Minibinder variants against bacterial 3-oxoacyl-ACP synthase

The starting design was a 93-residue minibinder that laid its second and third helices across a mostly helical face of bacterial 3-oxoacyl-ACP synthase. All structures and binding outcomes here were computed, not measured.

Target: MIDKKELKKFLIENETHTIENTEEKLLDFVKGTMLNRNDVIDQDDQSHHRQEERLRKQLDKQVHDHHHHLEEIEALNFNPSQVVEPGAVIKVNDNYMVIATADGNFTFEGKNFISISTKAPIYQCMMGKKKGDVCSFNNNDFKIEEIY

Starting binder: MSAEEEFQAIYDEFMAVAKEVLDRADSLTAEEAMELFERARELFRRLRSFEGEEFAEGKKIVGEYWFRVFKVVQEVLERAIKRLRRELGLEGN

Computed backbone of the complex, before any changes:
């Protein structure tokens, strides 16, 4: 049995923590690169500036994406479900999938979870299916053992 | 004080801080922006600790404003550092 109210709370808390950490990294990066940048330039500075801009762009995207993920999680319906749909939890073998955002692996209530978005190919295979149904994906059959 | 009254009081303070950041974006110093940002972050965390469907709409709005506040603070910091570099003669080699 999965406590889906606590699961939603857990996902929100994790995403909030990730947002705060990523925002701190970006602000620290901005302060470090802007304040310490030296206009006296040798031949390596162009390559260094391009690397800094790529990293800054990655951090900007991460902040944006994590804020978007938080909004998506908050909007999800985590009530118990009998069909594979957004907000559902699916058991396959010893692993659990929550249909939410593309946020990877975590442990909750002693169980291994993976958070996947509705854009994931495995979800496209499983969407709308019910307990006992089988999804064939990458030459493997995945039986939906439970839905929560 | 009820949980709903407590939430509303914290929500109103968060929104006041957020409005100050957004309204003063062009005039804030980096120090002011960071102080307001830290205050907004503290209020944001308190608001998210409330459980119940009656808080869902308010928490959603707070999340949307949180992102906007952060982007303004980032912009204020960038402008302040760029201005400092110009004043020291470090920009434009």
């Amino acid at each position: 049995m999965i406590d889906k109210k606590e699961l939603k709370k857990f996902l929100i808390e994790n995403e909030t923590h990730t947002i705060e950490n990523t925002e701190e990294k970006l602000l620290d990066f901005v302060k470090g690169t802007m304040l310490n940048r030296n206009d006296v330039i040798d031949q390596d500075d162009q390559s260094h500036h391009r690397q800094e801009e790529r990293l800054r762009k990655q951090l900007d995207k991460q902040v944006h994406d994590h804020h978007h993920h938080l909004e998506e999680i908050e909007a999800l319906n985590f009530n118990p479900s009998q069909v594979v749909e957004p907000g559902a939890v699916i058991k396959v073998n010893d692993n659990y999938m929550v249909i939410a955002t593309a946020d990877g692996n975590f442990t909750f209530e002693g169980k291994n979870f993976i958070s996947i978005s509705t854009k994931a190919p495995i979800y496209q295979c499983m969407m709308g299916k019910k307990k006992g149904d089988v999804c064939s994906f990458n030459n493997n059959d995945f039986k939906i053992e439970e839905i929560y | 004080m009820s949980a709903e009254e407590e939430f509303q009081a914290i929500y109103d303070e968060f929104m006041a801080v957020a409005k100050e950041v957004l309204d003063r974006a062009d005039s804030l110093t980096a120090e002011e922006a960071m102080e307001l940002f830290e205050r907004a972050r503290e209020l944001f965390r308190r608001l998210r600790s409330f459980e119940g469907e009656e808080f869902a709409e308010g928490k959603k709005i707070v999340g949307e404003y949180w992102f906007r506040v952060f982007k303004v603070v980032q912009e204020v910091l960038e402008r302040a550092i760029k201005r400092l570099r110009r004043e020291l003669g470090l920009e434009g080699n």

The binder's Met34, Phe37, Phe70 and Leu77 gathered around target Leu27, while its Trp66 and Phe67 leaned on target His67. Salt bridges surrounded this core. Each step was compared with the best design up to that point, called the reference.

1. E78N changed a helix 3 glutamate that lay against target Val30 and formed a salt bridge with target Arg56. The variant ranked worse and was dropped. It had no reliable pose, but a shorter, neutral side chain would presumably have lost the charge pairing.

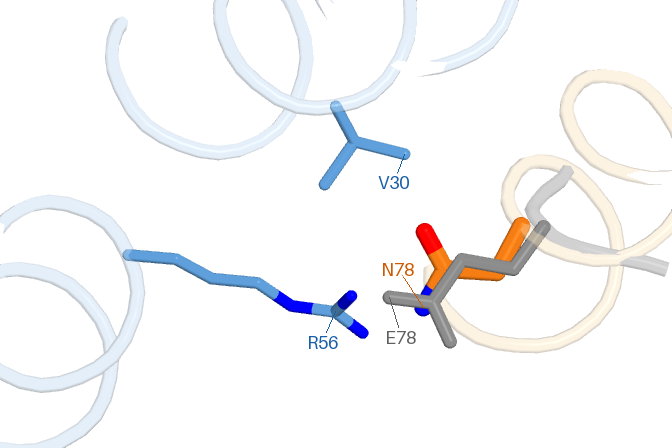
E78N overlaid on the earlier pose, with the old side chain gray, the new one orange, and target Val30 and Arg56 blue. Only one of the repeated predictions is pictured each time, with dashes for its possible hydrogen bonds; the discussion ignores those that don't recur across predictions.

2. F70Y added a hydroxyl to the helix 3 ring nestled among target Glu23, Leu26, Leu27 and Val63. It was predicted to bind more weakly, so Phe70 stayed. Its placement was uncertain, though burying a polar group in this largely greasy patch was a plausible cost.

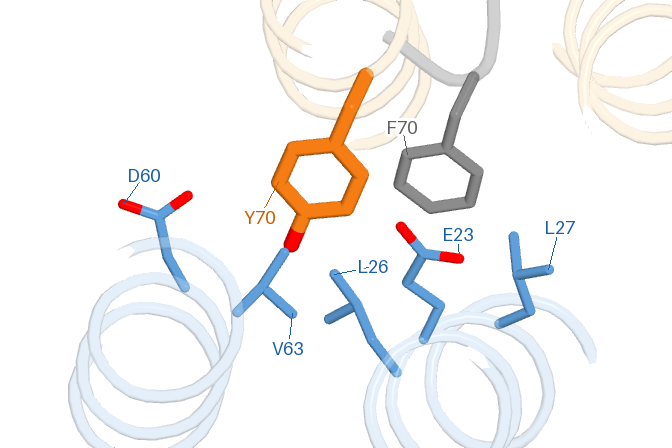
F70Y among target Glu23, Leu26, Leu27, Asp60 and Val63.

3. E51D shortened a loop glutamate that paired with target Lys9 but also sat near the like charge of target Glu6. This came out ahead in the prediction and became the reference. Asp51 bridged to target Lys5 instead, perhaps keeping an attraction while easing the repulsion, although binder Glu64 now approached target Glu71.

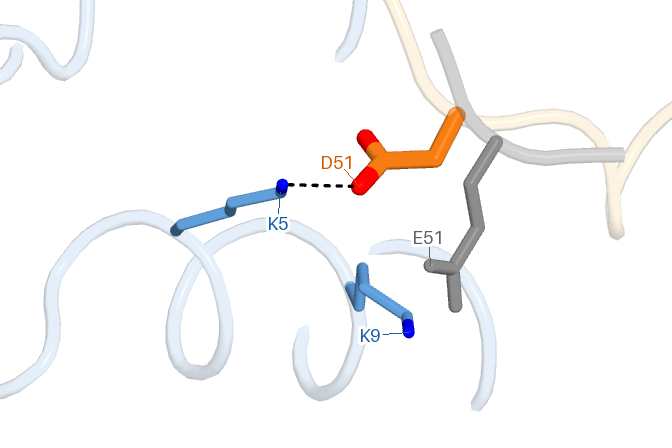
E51D with target Lys5 and Lys9.

4. E78D shortened the acid that, in this reference, touched target Met34 and paired with target Arg56. The variant was expected to be a far weaker binder and was set aside. No dependable pose emerged. Since the charge was unchanged, reach probably mattered.

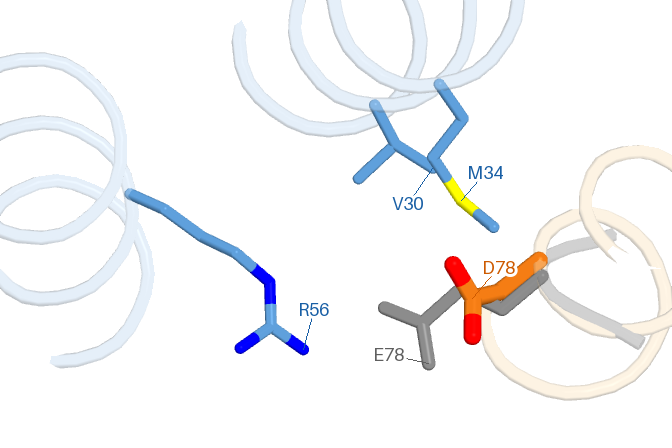
E78D overlaid on the earlier pose, with target Val30, Met34 and Arg56.

5. R85Q replaced a helix 3 arginine that hydrogen-bonded to the target backbone at Met34 and Arg37 and formed a salt bridge with target Asp39. It came out behind in the prediction, and Arg85 remained. The complex could not be modelled with confidence, but glutamine likely lacked the length and charge to hold that target loop.

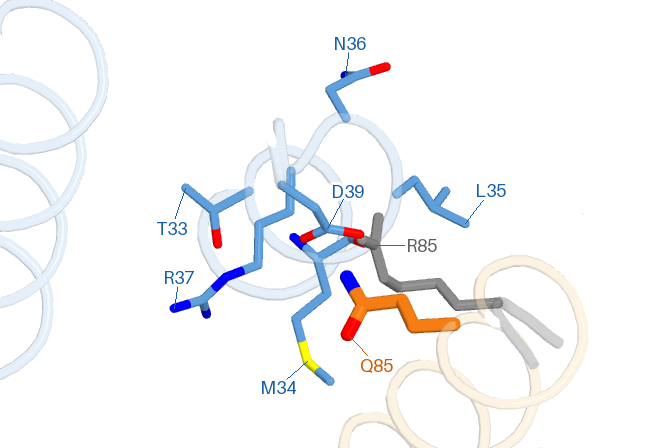
R85Q overlaid on the earlier pose, near target Met34, Leu35, Arg37 and Asp39.

6. I81L moved the branch point of a helix 3 side chain resting on target Lys31, Met34 and Leu35. It ranked far worse and was not kept. With no trustworthy pose, the contacts could not explain so large an effect.

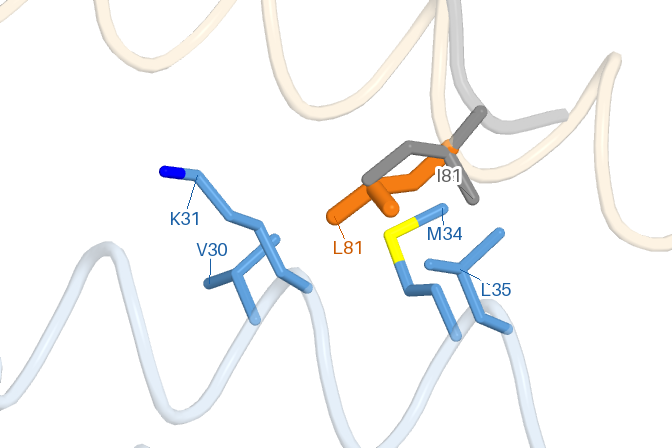
I81L overlaid on the earlier pose, with target Val30, Lys31, Met34 and Leu35.

7. L77K put a charge on helix 3 where leucine had touched target Leu27 and Lys31. Predicted binding was far weaker, so Leu77 stayed. The variant found no convincing placement, possibly because lysine brought a positive charge into a nonpolar contact beside a target lysine.

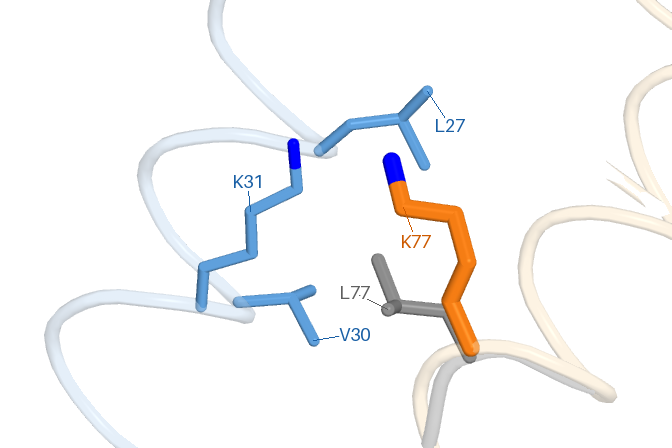
L77K overlaid on the earlier pose, with target Leu27, Val30 and Lys31.

8. W66Y exchanged aromatics on helix 3, where tryptophan had hydrogen-bonded to target Glu23 and lain against target His67. The variant was predicted to bind more tightly, and the mutation joined E51D in the reference. Tyr66 preserved both interactions. Elsewhere, binder Phe44 reached target Leu70 and binder Lys59 paired with target Glu74, while binder Phe67 left target Val63. The smaller ring may have let the helices settle differently.

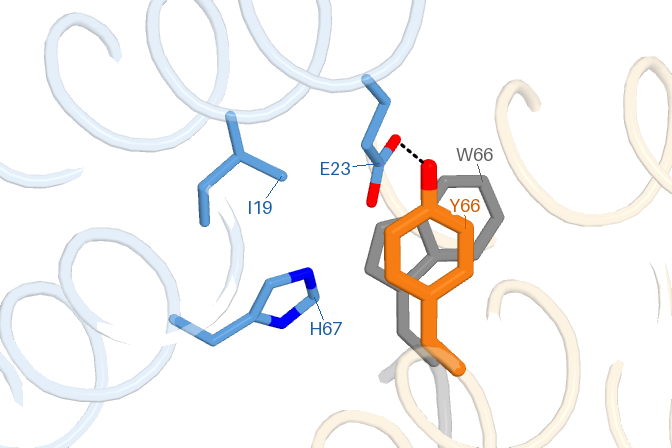
W66Y with target Ile19, Glu23 and His67.

9. Y66R replaced that tyrosine, still against target Glu23 and His67, with a flexible cation. It came out far behind in the prediction, leaving Tyr66 in place. No reliable pose was available, but the three residues tried here suggested that an aromatic ring mattered more than a possible salt bridge.

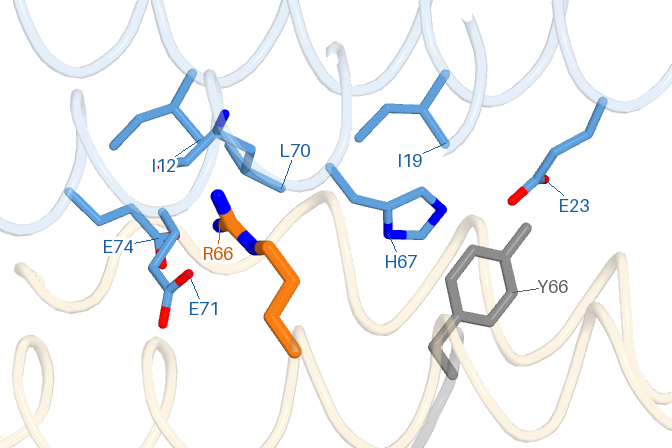
Y66R overlaid on the earlier pose, near target Ile19, Glu23, His67 and Glu71.

10. E78Q kept the length of the binder's glutamate but removed the charge that paired with target Arg56. It ranked far worse and was discarded. Gln78 only grazed the arginine, and a new hydrogen bond to that residue from binder Gln74 apparently did not compensate. Together with steps 1 and 4, this implied a need for both charge and reach.

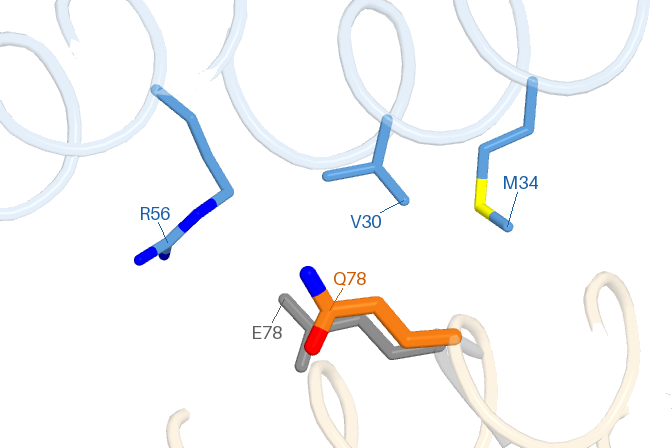
E78Q with target Val30, Met34 and Arg56.

11. F67Q swapped a helix 3 ring lying against target His64 and His67 for an amide. The result was expected to be a far stronger binder and became the reference. Gln67 hydrogen-bonded to target His64 while still touching His67, so a polar partner probably suited these histidines better. Other gains may have contributed: binder Arg41 paired with target Glu23, binder Phe44 met target His67, and binder Asp51 met target Lys8.

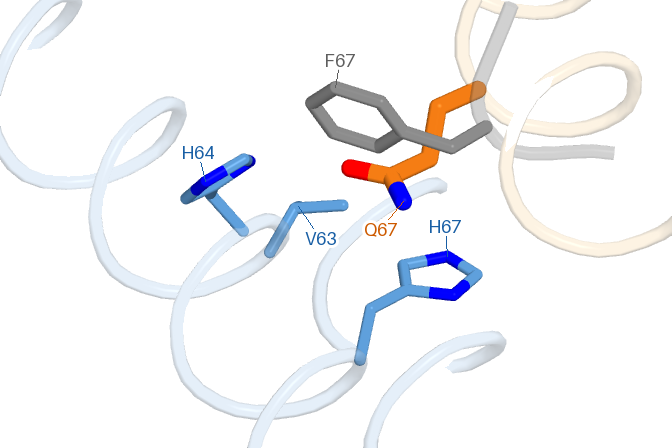
F67Q with target Val63, His64 and His67.

12. F37Y added a hydroxyl to a helix 2 ring that now only brushed target Glu23 and Leu27. The ranking hardly moved, and the reference stood. Tyr37 pressed against both residues and hydrogen-bonded to the glutamate, but binder Arg41 lost its salt bridge there, which may have cancelled the gain.

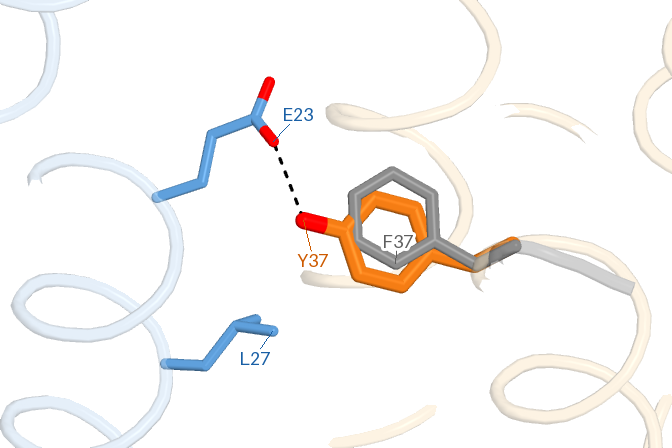
F37Y with target Glu23 and Leu27.

13. E38H altered a helix 2 residue with no persistent target contact. Predicted binding was about the same, and the mutation was not carried forward. His38 found no lasting partner either, probably explaining the indifference. Binder Phe37 gained contact with target Glu23, while binder Gly92 lost its backbone hydrogen bond to target Asp39.

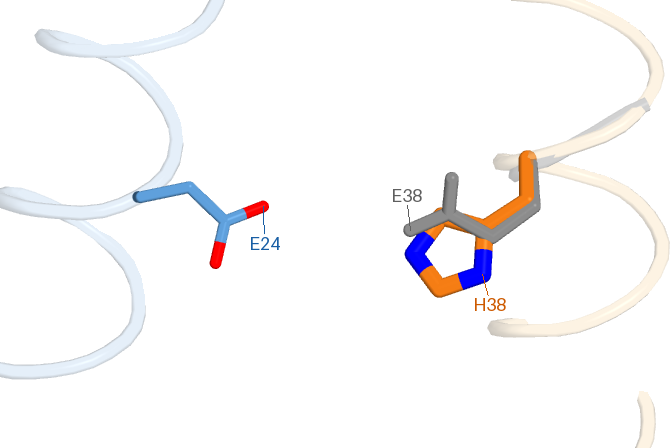
E38H near target Glu24.

14. I81L was tried again, now alongside Tyr66 and Gln67, with the binder's isoleucine still on target Lys31, Met34 and Leu35. It ranked about level with the reference, which kept Ile81. Leu81 held the first two contacts, but both it and binder Arg85 let go of target Leu35, while binder Leu77 gained target Val30. The contrast with step 6 suggested that tolerance for leucine depended on the rest of the interface.

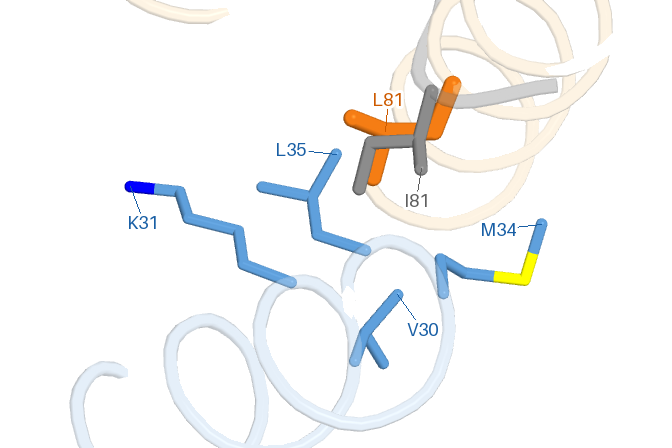
I81L with target Val30, Lys31, Met34 and Leu35.

15. K82D reversed the charge of a helix 3 lysine that leaned on target Met34. The prediction was essentially unchanged, so Lys82 stayed. Asp82 only skimmed the methionine, and binder Arg85 stopped resting against target Arg37, so both contacts seemed to count for little.

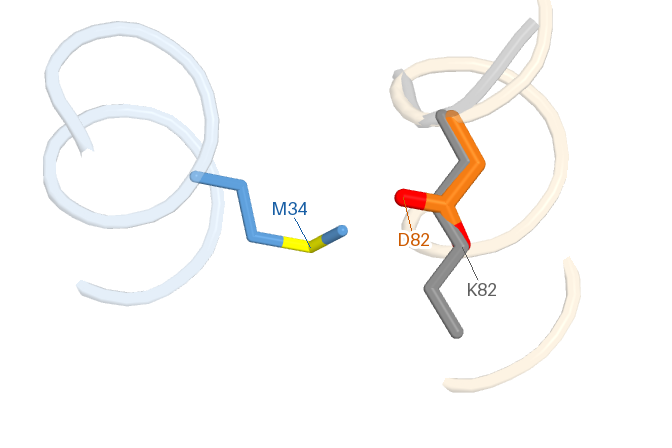
K82D beside target Met34.

The best design overall came from step 11 and carried E51D, W66Y and F67Q. It had a confidently modelled interface and was predicted to bind far more tightly than the start.

Final binder: MSAEEEFQAIYDEFMAVAKEVLDRADSLTAEEAMELFERARELFRRLRSFDGEEFAEGKKIVGEYYQRVFKVVQEVLERAIKRLRRELGLEGN

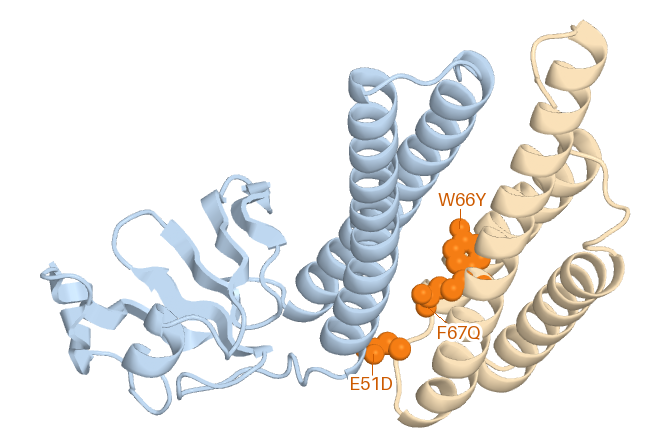
The final complex, with the target pale blue, the binder pale orange, and side chains that differ from the start as orange spheres.

Against this target, the predictions favored a nonpolar core, with binder Phe70 and Leu77 over the patch around target Leu27, and binder Ile81 on target Lys31, Met34 and Leu35. Near the target's histidines, they preferred tyrosine at binder position 66 and a hydrogen-bonding glutamine at 67. At the edges, they favored well-fitted charges: a full-length glutamate at 78 for target Arg56, an arginine at 85 for the target loop around Asp39, and a short acid at 51 for the target's N-terminal lysines.

Binder positions 37, 38 and 82 each tolerated the one mutation tried. The changes to avoid, by these predictions, were a hydroxyl at 70, a positive charge at 66 or 77, and shortening or neutralizing the charged side chains at 78 and 85. Leucine at 81 was neutral at best.